# A nanobody against a Chromatiaceae putative transcriptional regulator

The nanobody covers a largely helical surface of its target, a putative transcriptional regulator from Chromatiaceae. Hydrophobic side chains from helices and loops form a patch there, bordered by an alanine-rich stretch and by charged residues.

Target sequence: MKPTYRLVRLAEGMGRTGLGRSAFYAAISDGFLPKPVKLGRASAWPEHELDSVVAAMIRGDSPELLRDLVRRLHAERAHCGRDIAMPG

Starting nanobody: QVQLVETGGGLVQTGGSLRLSCKASGRTYGVTAMGWFRQAPGKERDFVAKIYIGFGFITYADSVKGRFTISRDNASNMVYLLMNNLKPEDTAVYYCAAREGPSEEGLSEEDYNYWGQGTQVTVSS

The predicted pose of the binder on its target:
Amino acid sequence: MKPTYRLVRLAEGMGRTGLGRSAFYAAISDGFLPKPVKLGRASAWPEHELDSVVAAMIRGDSPELLRDLVRRLHAERAHCGRDIAMPG
Amino acid sequence: QVQLVETGGGLVQTGGSLRLSCKASGRTYGVTAMGWFRQAPGKERDFVAKIYIGFGFITYADSVKGRFTISRDNASNMVYLLMNNLKPEDTAVYYCAAREGPSEEGLSEEDYNYWGQGTQVTVSS
């Protein structure tokens, strides 16, 4: 079946990336981490997007490559789950 | 409002070393990068080095690679510039700078929101 999707909140996002709170938001602001998805006033991050950035950091990707990855992750959000059920 | 104060400038001989320090205070939670620029007499303010607050990526100007080292101490809100193998052409006023918000490059003075008053570095022959 298709992979399941999961949204994580700030504390778990910080844990996954190893960043403190201010560094986490600074990284978002600079385009090194994806922007949150809003749940009303709350913020959450797609688990797979954070994992993709962590993988890039493990590889030692340049900041330019990391920003490119984040732009692609954002672009993919519009199509998330789009190959689901056919109509009628 | 972020305030930046540089220390550590002075007079050194060619081949010598200095360590510059920059203390950031005030509302620093919005700062995404800090760096160093320098201005020689009659010249424009030129990029030297920067460090991102997030993942700690570092960028150096080509003219200082291998000789200068930027580092950051999160606990004290200090950014350092260790300058080794100094040359007369390194003579300048050195400025600490801080950037709020996003900027892809951060290599021009227009990319930085806050500035220190500068510290003089003079390298004699």

Residues are numbered sequentially along each chain, not by an antibody scheme. All structures and binding changes described here are computational predictions rather than observations. Each step modifies the best design so far and is compared with it.

## CDR2 on the hydrophobic patch and its rim

The first step puts serine in place of the binder's Phe55, whose ring lies among target Leu19, Ala27, Phe32, Leu33, Val53, Met57 and Leu66. The result is a large predicted loss, with no reliable binding arrangement. A small polar side chain probably leaves this greasy hollow unfilled.

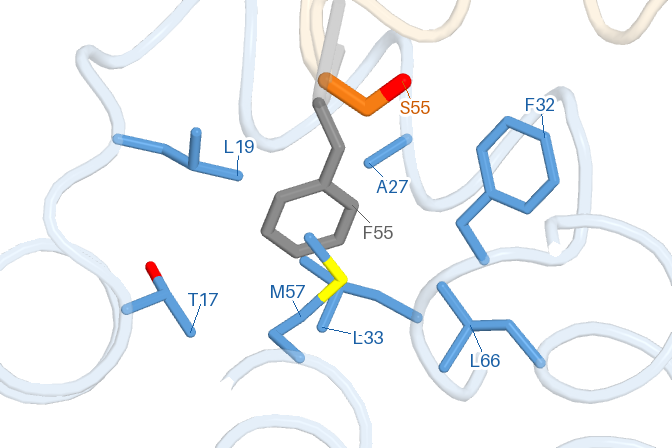
Serine in place of Phe55, overlaid on the earlier pose near target Leu19, Phe32, Leu33 and Met57, with the old side chain gray, the new one orange and target residues blue. Here and below, any dashes link polar atoms that lie close in one sampled model; the discussion ignores those that don't recur across predictions.

Next comes glutamate in place of the binder's Tyr52, which rests against target Asp30 and Phe32 and hydrogen-bonds to Arg67. Predicted binding is reduced. Glutamate keeps the Phe32 contact but lacks the hydrogen bond, and its negative charge sits near Asp30, where repulsion is likely.

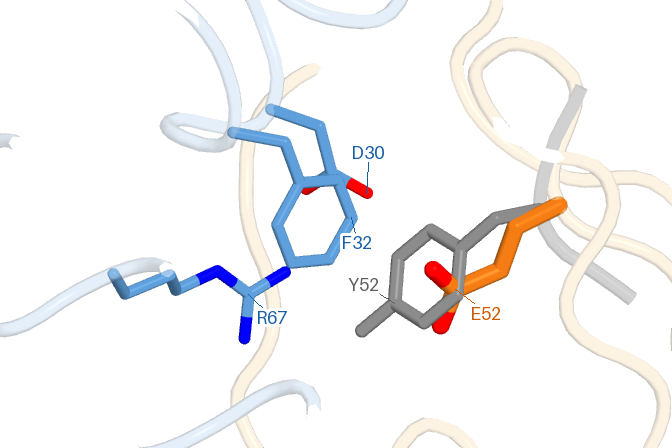
Glutamate in place of Tyr52, with target Asp30, Phe32 and Arg67.

The binder's Gly54 only grazes target Leu19, Ala23, Ala26 and Ala27. With glutamine in its place, the modelled interface deteriorates sharply, and the nanobody has no dependable placement. The backbone may lie too close to the target helix to admit a side chain.

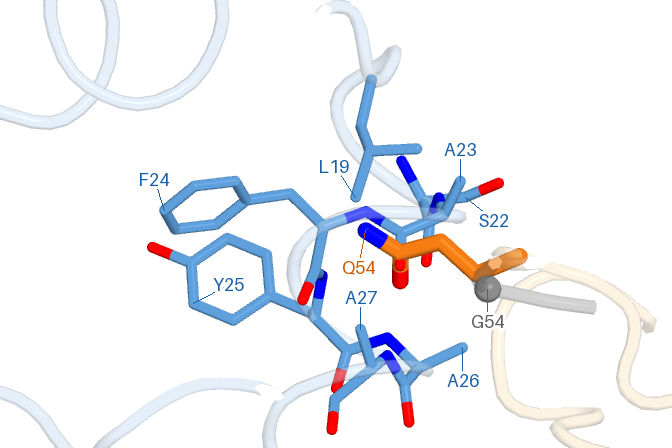
Glutamine in place of Gly54, overlaid on the earlier pose beside target Leu19, Ala23, Ala26 and Ala27.

Leucine in place of Gly54 offers those same target residues a hydrophobic partner. It is computed to be strongly unfavorable, again without a credible pose. Since polar and nonpolar replacements fare alike, the likelier problem is space, or a backbone shape that only glycine adopts easily.

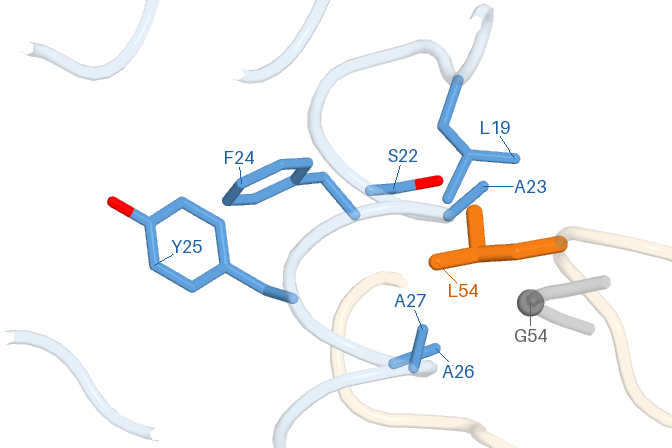
Leucine in place of Gly54, overlaid on the earlier pose beside target Leu19, Ala23, Ala26 and Ala27.

Threonine in place of Tyr52 removes the ring that meets target Asp30, Phe32 and Arg67. This is predicted to boost binding, and the variant becomes the best design so far. Threonine only brushes Asp30 and Phe32, while the binder's Thr32 gains contact with target Ser29. A small, neutral residue may let the neighboring loops settle without the charge conflict that glutamate brings.

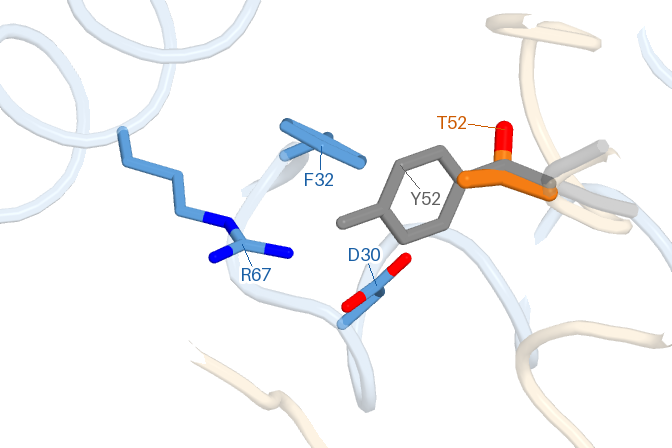
Threonine in place of Tyr52, with target Asp30, Phe32 and Arg67.

## The Ser29–Asp30 edge and the far side of the patch

In CDR1, the binder's Thr32 now sits against target Ser29 and Asp30. Lysine in its place gives a large predicted loss and no trustworthy pose. Although its charge complements Asp30, the long side chain may not fit.

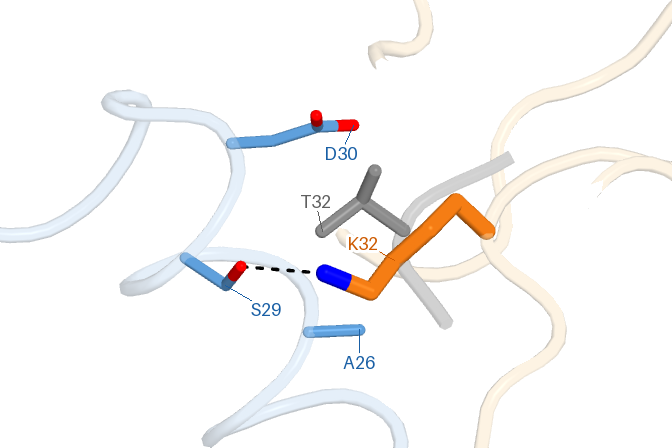
Lysine in place of Thr32, with target Ala26, Ser29 and Asp30.

The following step puts isoleucine in place of the binder's Phe57, which covers target Phe32, Met57, Pro63 and Leu66. Predicted binding falls steeply, and the model cannot place the nanobody with confidence. Isoleucine is hydrophobic too, so the ring's reach and flat shape probably matter.

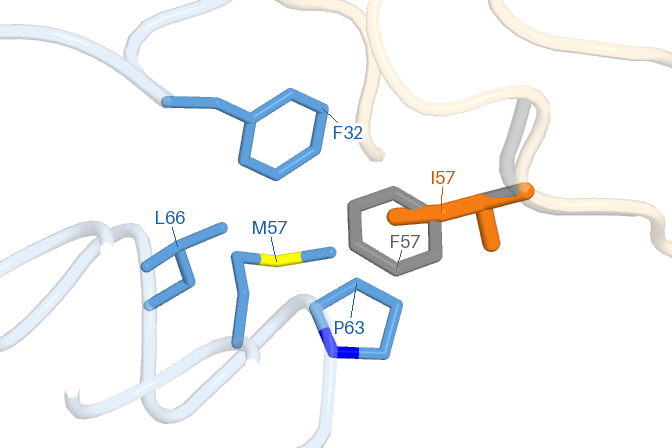
Isoleucine in place of Phe57, overlaid on the earlier pose with target Phe32, Met57, Pro63 and Leu66.

Two binder replacements come together: glutamate in place of Thr32, which contacts target Ser29 and Asp30, and arginine in place of CDR3's Gly101, which skims the same pair. The combination is computed to be highly unfavorable and yields no convincing pose. Glutamate could repel Asp30 and either side chain could crowd this edge, but their effects cannot be separated.

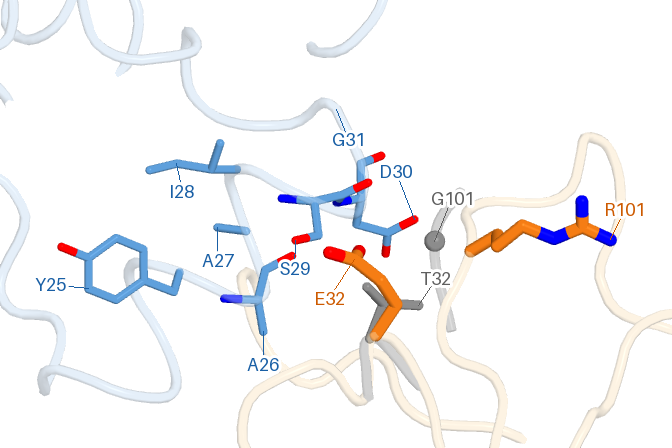
Glutamate in place of Thr32 and arginine in place of Gly101, overlaid on the earlier pose along target Tyr25 to Gly31.

## CDR3 around Asp30 and Arg67

Aspartate in place of Gly101, this time as a lone replacement, adds an acid near target Ser29 and Asp30. It is predicted to diminish binding greatly, leaving the pose uncertain. Repulsion from Asp30 is plausible, although the loop may simply need glycine's small size or flexibility.

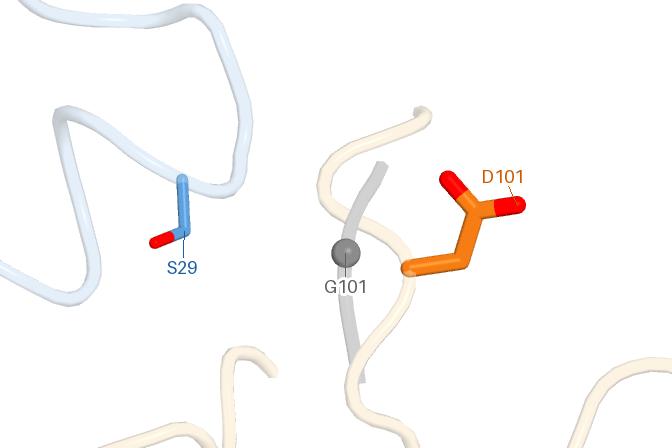
Aspartate in place of Gly101, overlaid on the earlier pose near target Ser29.

The binder's neighboring Pro102 leans on target Asp30. Glutamine in its place brings a large predicted gain and is carried forward alongside Thr52. It keeps the Asp30 contact and also reaches target Arg67, touching it and forming a hydrogen bond. A neutral polar side chain seems well suited to lying between opposite charges, and removing proline may also relax the loop.

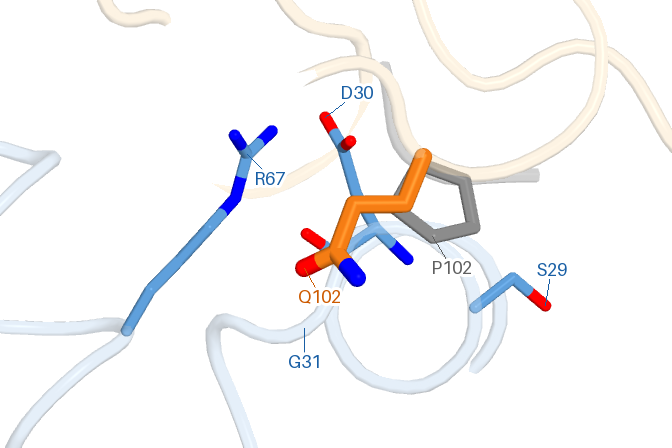
Glutamine in place of Pro102, with target Ser29, Asp30, Gly31 and Arg67.

The binder's Arg99 forms a salt bridge with target Asp30 while lying near the similarly charged Arg67. With tyrosine in place of Arg99, predicted binding is much reduced. Tyrosine makes no lasting target contact, and Gln102 loses its hydrogen bond to Arg67. The salt bridge appears to outweigh any repulsion between the arginines.

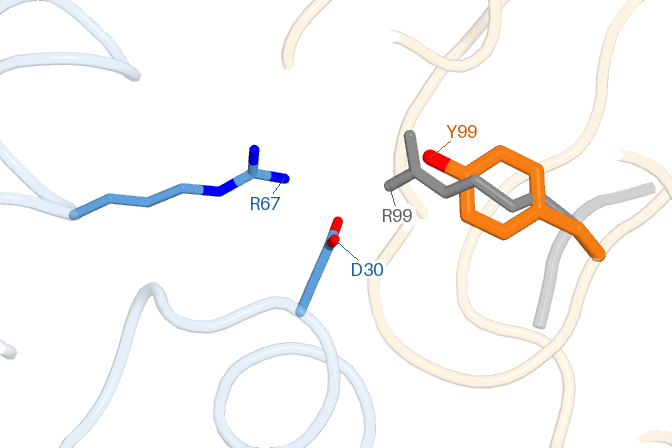
Tyrosine in place of Arg99, with target Asp30 and Arg67.

## The hydrophobic patch and the alanine-rich helix

Methionine in place of the binder's Phe57 presents a flexible chain where the ring meets target Phe32, Met57, Pro63 and Leu66. The modelled interface deteriorates badly, with no well-defined pose. Taken with isoleucine, this suggests that the surface needs a broad aromatic face as well as hydrophobicity.

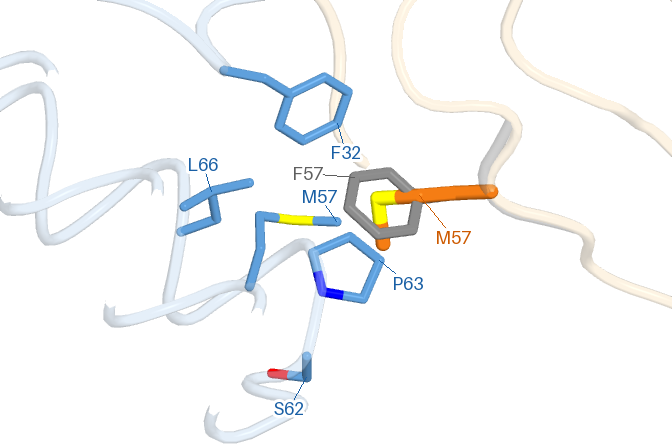
Methionine in place of Phe57, overlaid on the earlier pose with target Phe32, Met57, Pro63 and Leu66.

Another step pairs leucine in place of the binder's Ile53, which rests on target Ala26, with lysine in place of its Leu107, which has no persistent target contact. Predicted binding is improved, and both replacements join the best design so far. Leu53 lightly touches target Ala23 and Ala26, Lys107 makes no stable contact, and Gln102 loses its hydrogen bond to Arg67. These contacts do not explain the gain, and neither replacement can be credited alone.

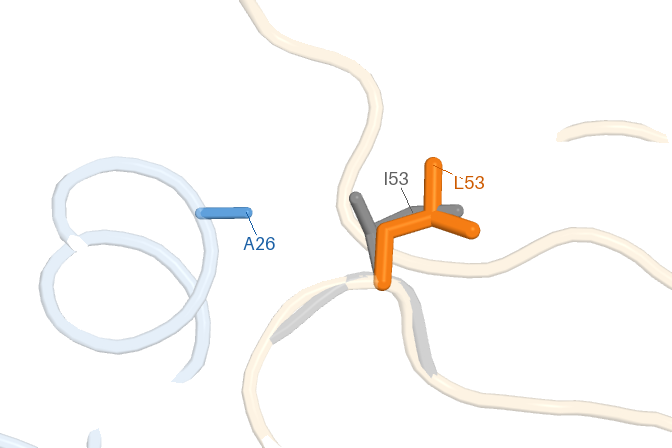
Leucine in place of Ile53, with target Ala26.

Glutamine in place of the binder's Thr32 puts a longer, uncharged side chain at the contact with target Ser29 and Asp30. The outcome is a large predicted loss. Glutamine still touches both residues, but the nanobody shifts on the target. As with lysine, extra length is the likely difficulty.

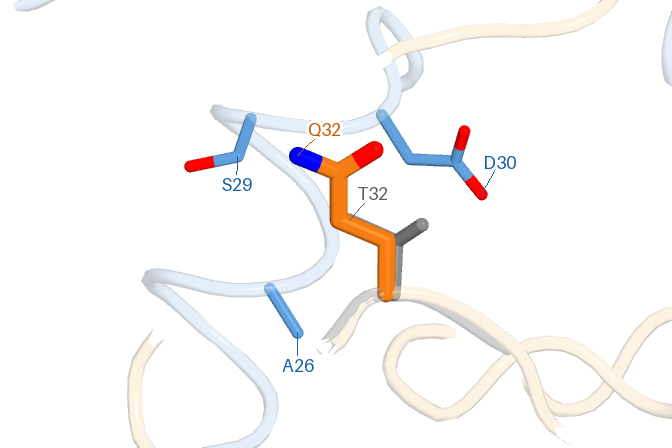
Glutamine in place of Thr32, with target Ala26, Ser29 and Asp30.

Alanine in place of Gly54 adds just a methyl group where the binder grazes target Leu19, Ala23, Ala26 and Ala27. It is predicted to diminish binding severely. Ala54 meets target Ala27 and the binder's Thr52 gains contact with target Phe32, but Phe55 loses touch with target Ala27, Leu33 and Val53. The methyl seems to prop the ring out of its hollow, consistent with crowding by glutamine and leucine.

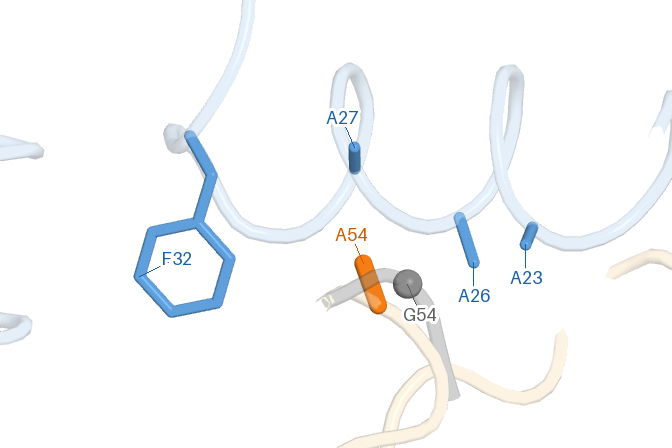
Alanine in place of Gly54, with target Ala23, Ala26, Ala27 and Phe32.

Valine in place of Phe55 keeps a nonpolar side chain in the hollow lined by target Leu19, Ala27, Phe32, Leu33, Val53, Met57 and Leu66. The replacement is computed to be very unfavorable, and no reliable pose emerges. Like serine, valine is probably too short to fill the space.

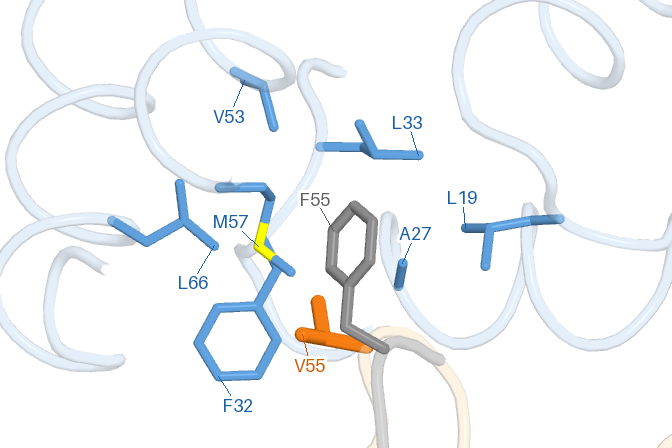
Valine in place of Phe55, overlaid on the earlier pose with target Leu19, Phe32, Leu33, Val53 and Met57.

Glycine in place of the binder's Leu53 removes a side chain that only skims target Ala23 and Ala26. Predicted binding is greatly reduced. Those faint contacts persist, but the nanobody changes position. The side chain may help shape CDR2, which glycine next to Gly54 could make too flexible.

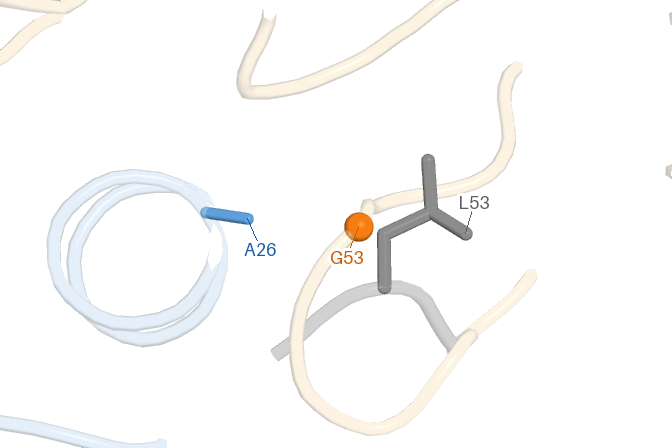
Glycine in place of Leu53, with target Ala26.

## What the target asks of a binder

The best design overall carries Thr52, Leu53, Gln102 and Lys107, and its interface is modelled with confidence. Together these replacements give a large predicted gain over the starting nanobody.

Final sequence: QVQLVETGGGLVQTGGSLRLSCKASGRTYGVTAMGWFRQAPGKERDFVAKITLGFGFITYADSVKGRFTISRDNASNMVYLLMNNLKPEDTAVYYCAAREGQSEEGKSEEDYNYWGQGTQVTVSS

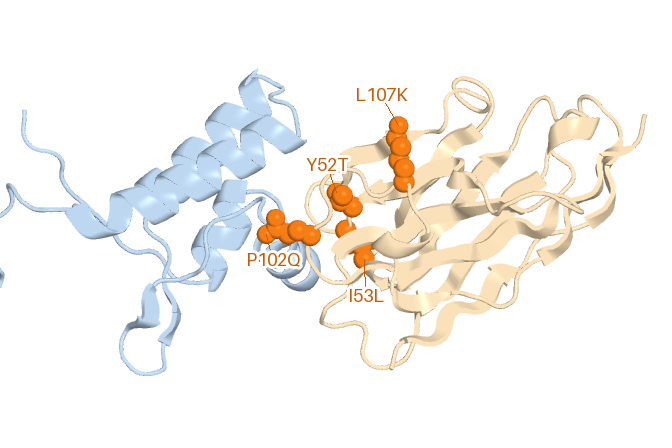
The whole final complex, with the target pale blue, the binder pale orange and side chains that differ from the start as orange spheres.

The predictions favor two aromatic anchors on the binder: Phe55 in the hollow around target Leu19, Leu33 and Val53, and Phe57 across target Phe32, Met57, Pro63 and Leu66. Beside them they favor glycine at binder position 54, a substantial aliphatic side chain at 53 and a small, neutral one at 52.

On the charged edge, they favor binder Arg99 paired with target Asp30, and Gln102 lying against Asp30 and Arg67, while the backbone of binder Ser103 hydrogen-bonds to Arg67. Compact Thr32 and Gly101 remain the preferred binder residues beside target Ser29 and Asp30.

The changes to avoid, on these predictions, are trading either anchor for a smaller or nonaromatic residue, adding a side chain at binder position 54, removing the one at 53, lengthening the one at 32, giving up the Arg99 salt bridge, and placing acids near target Asp30.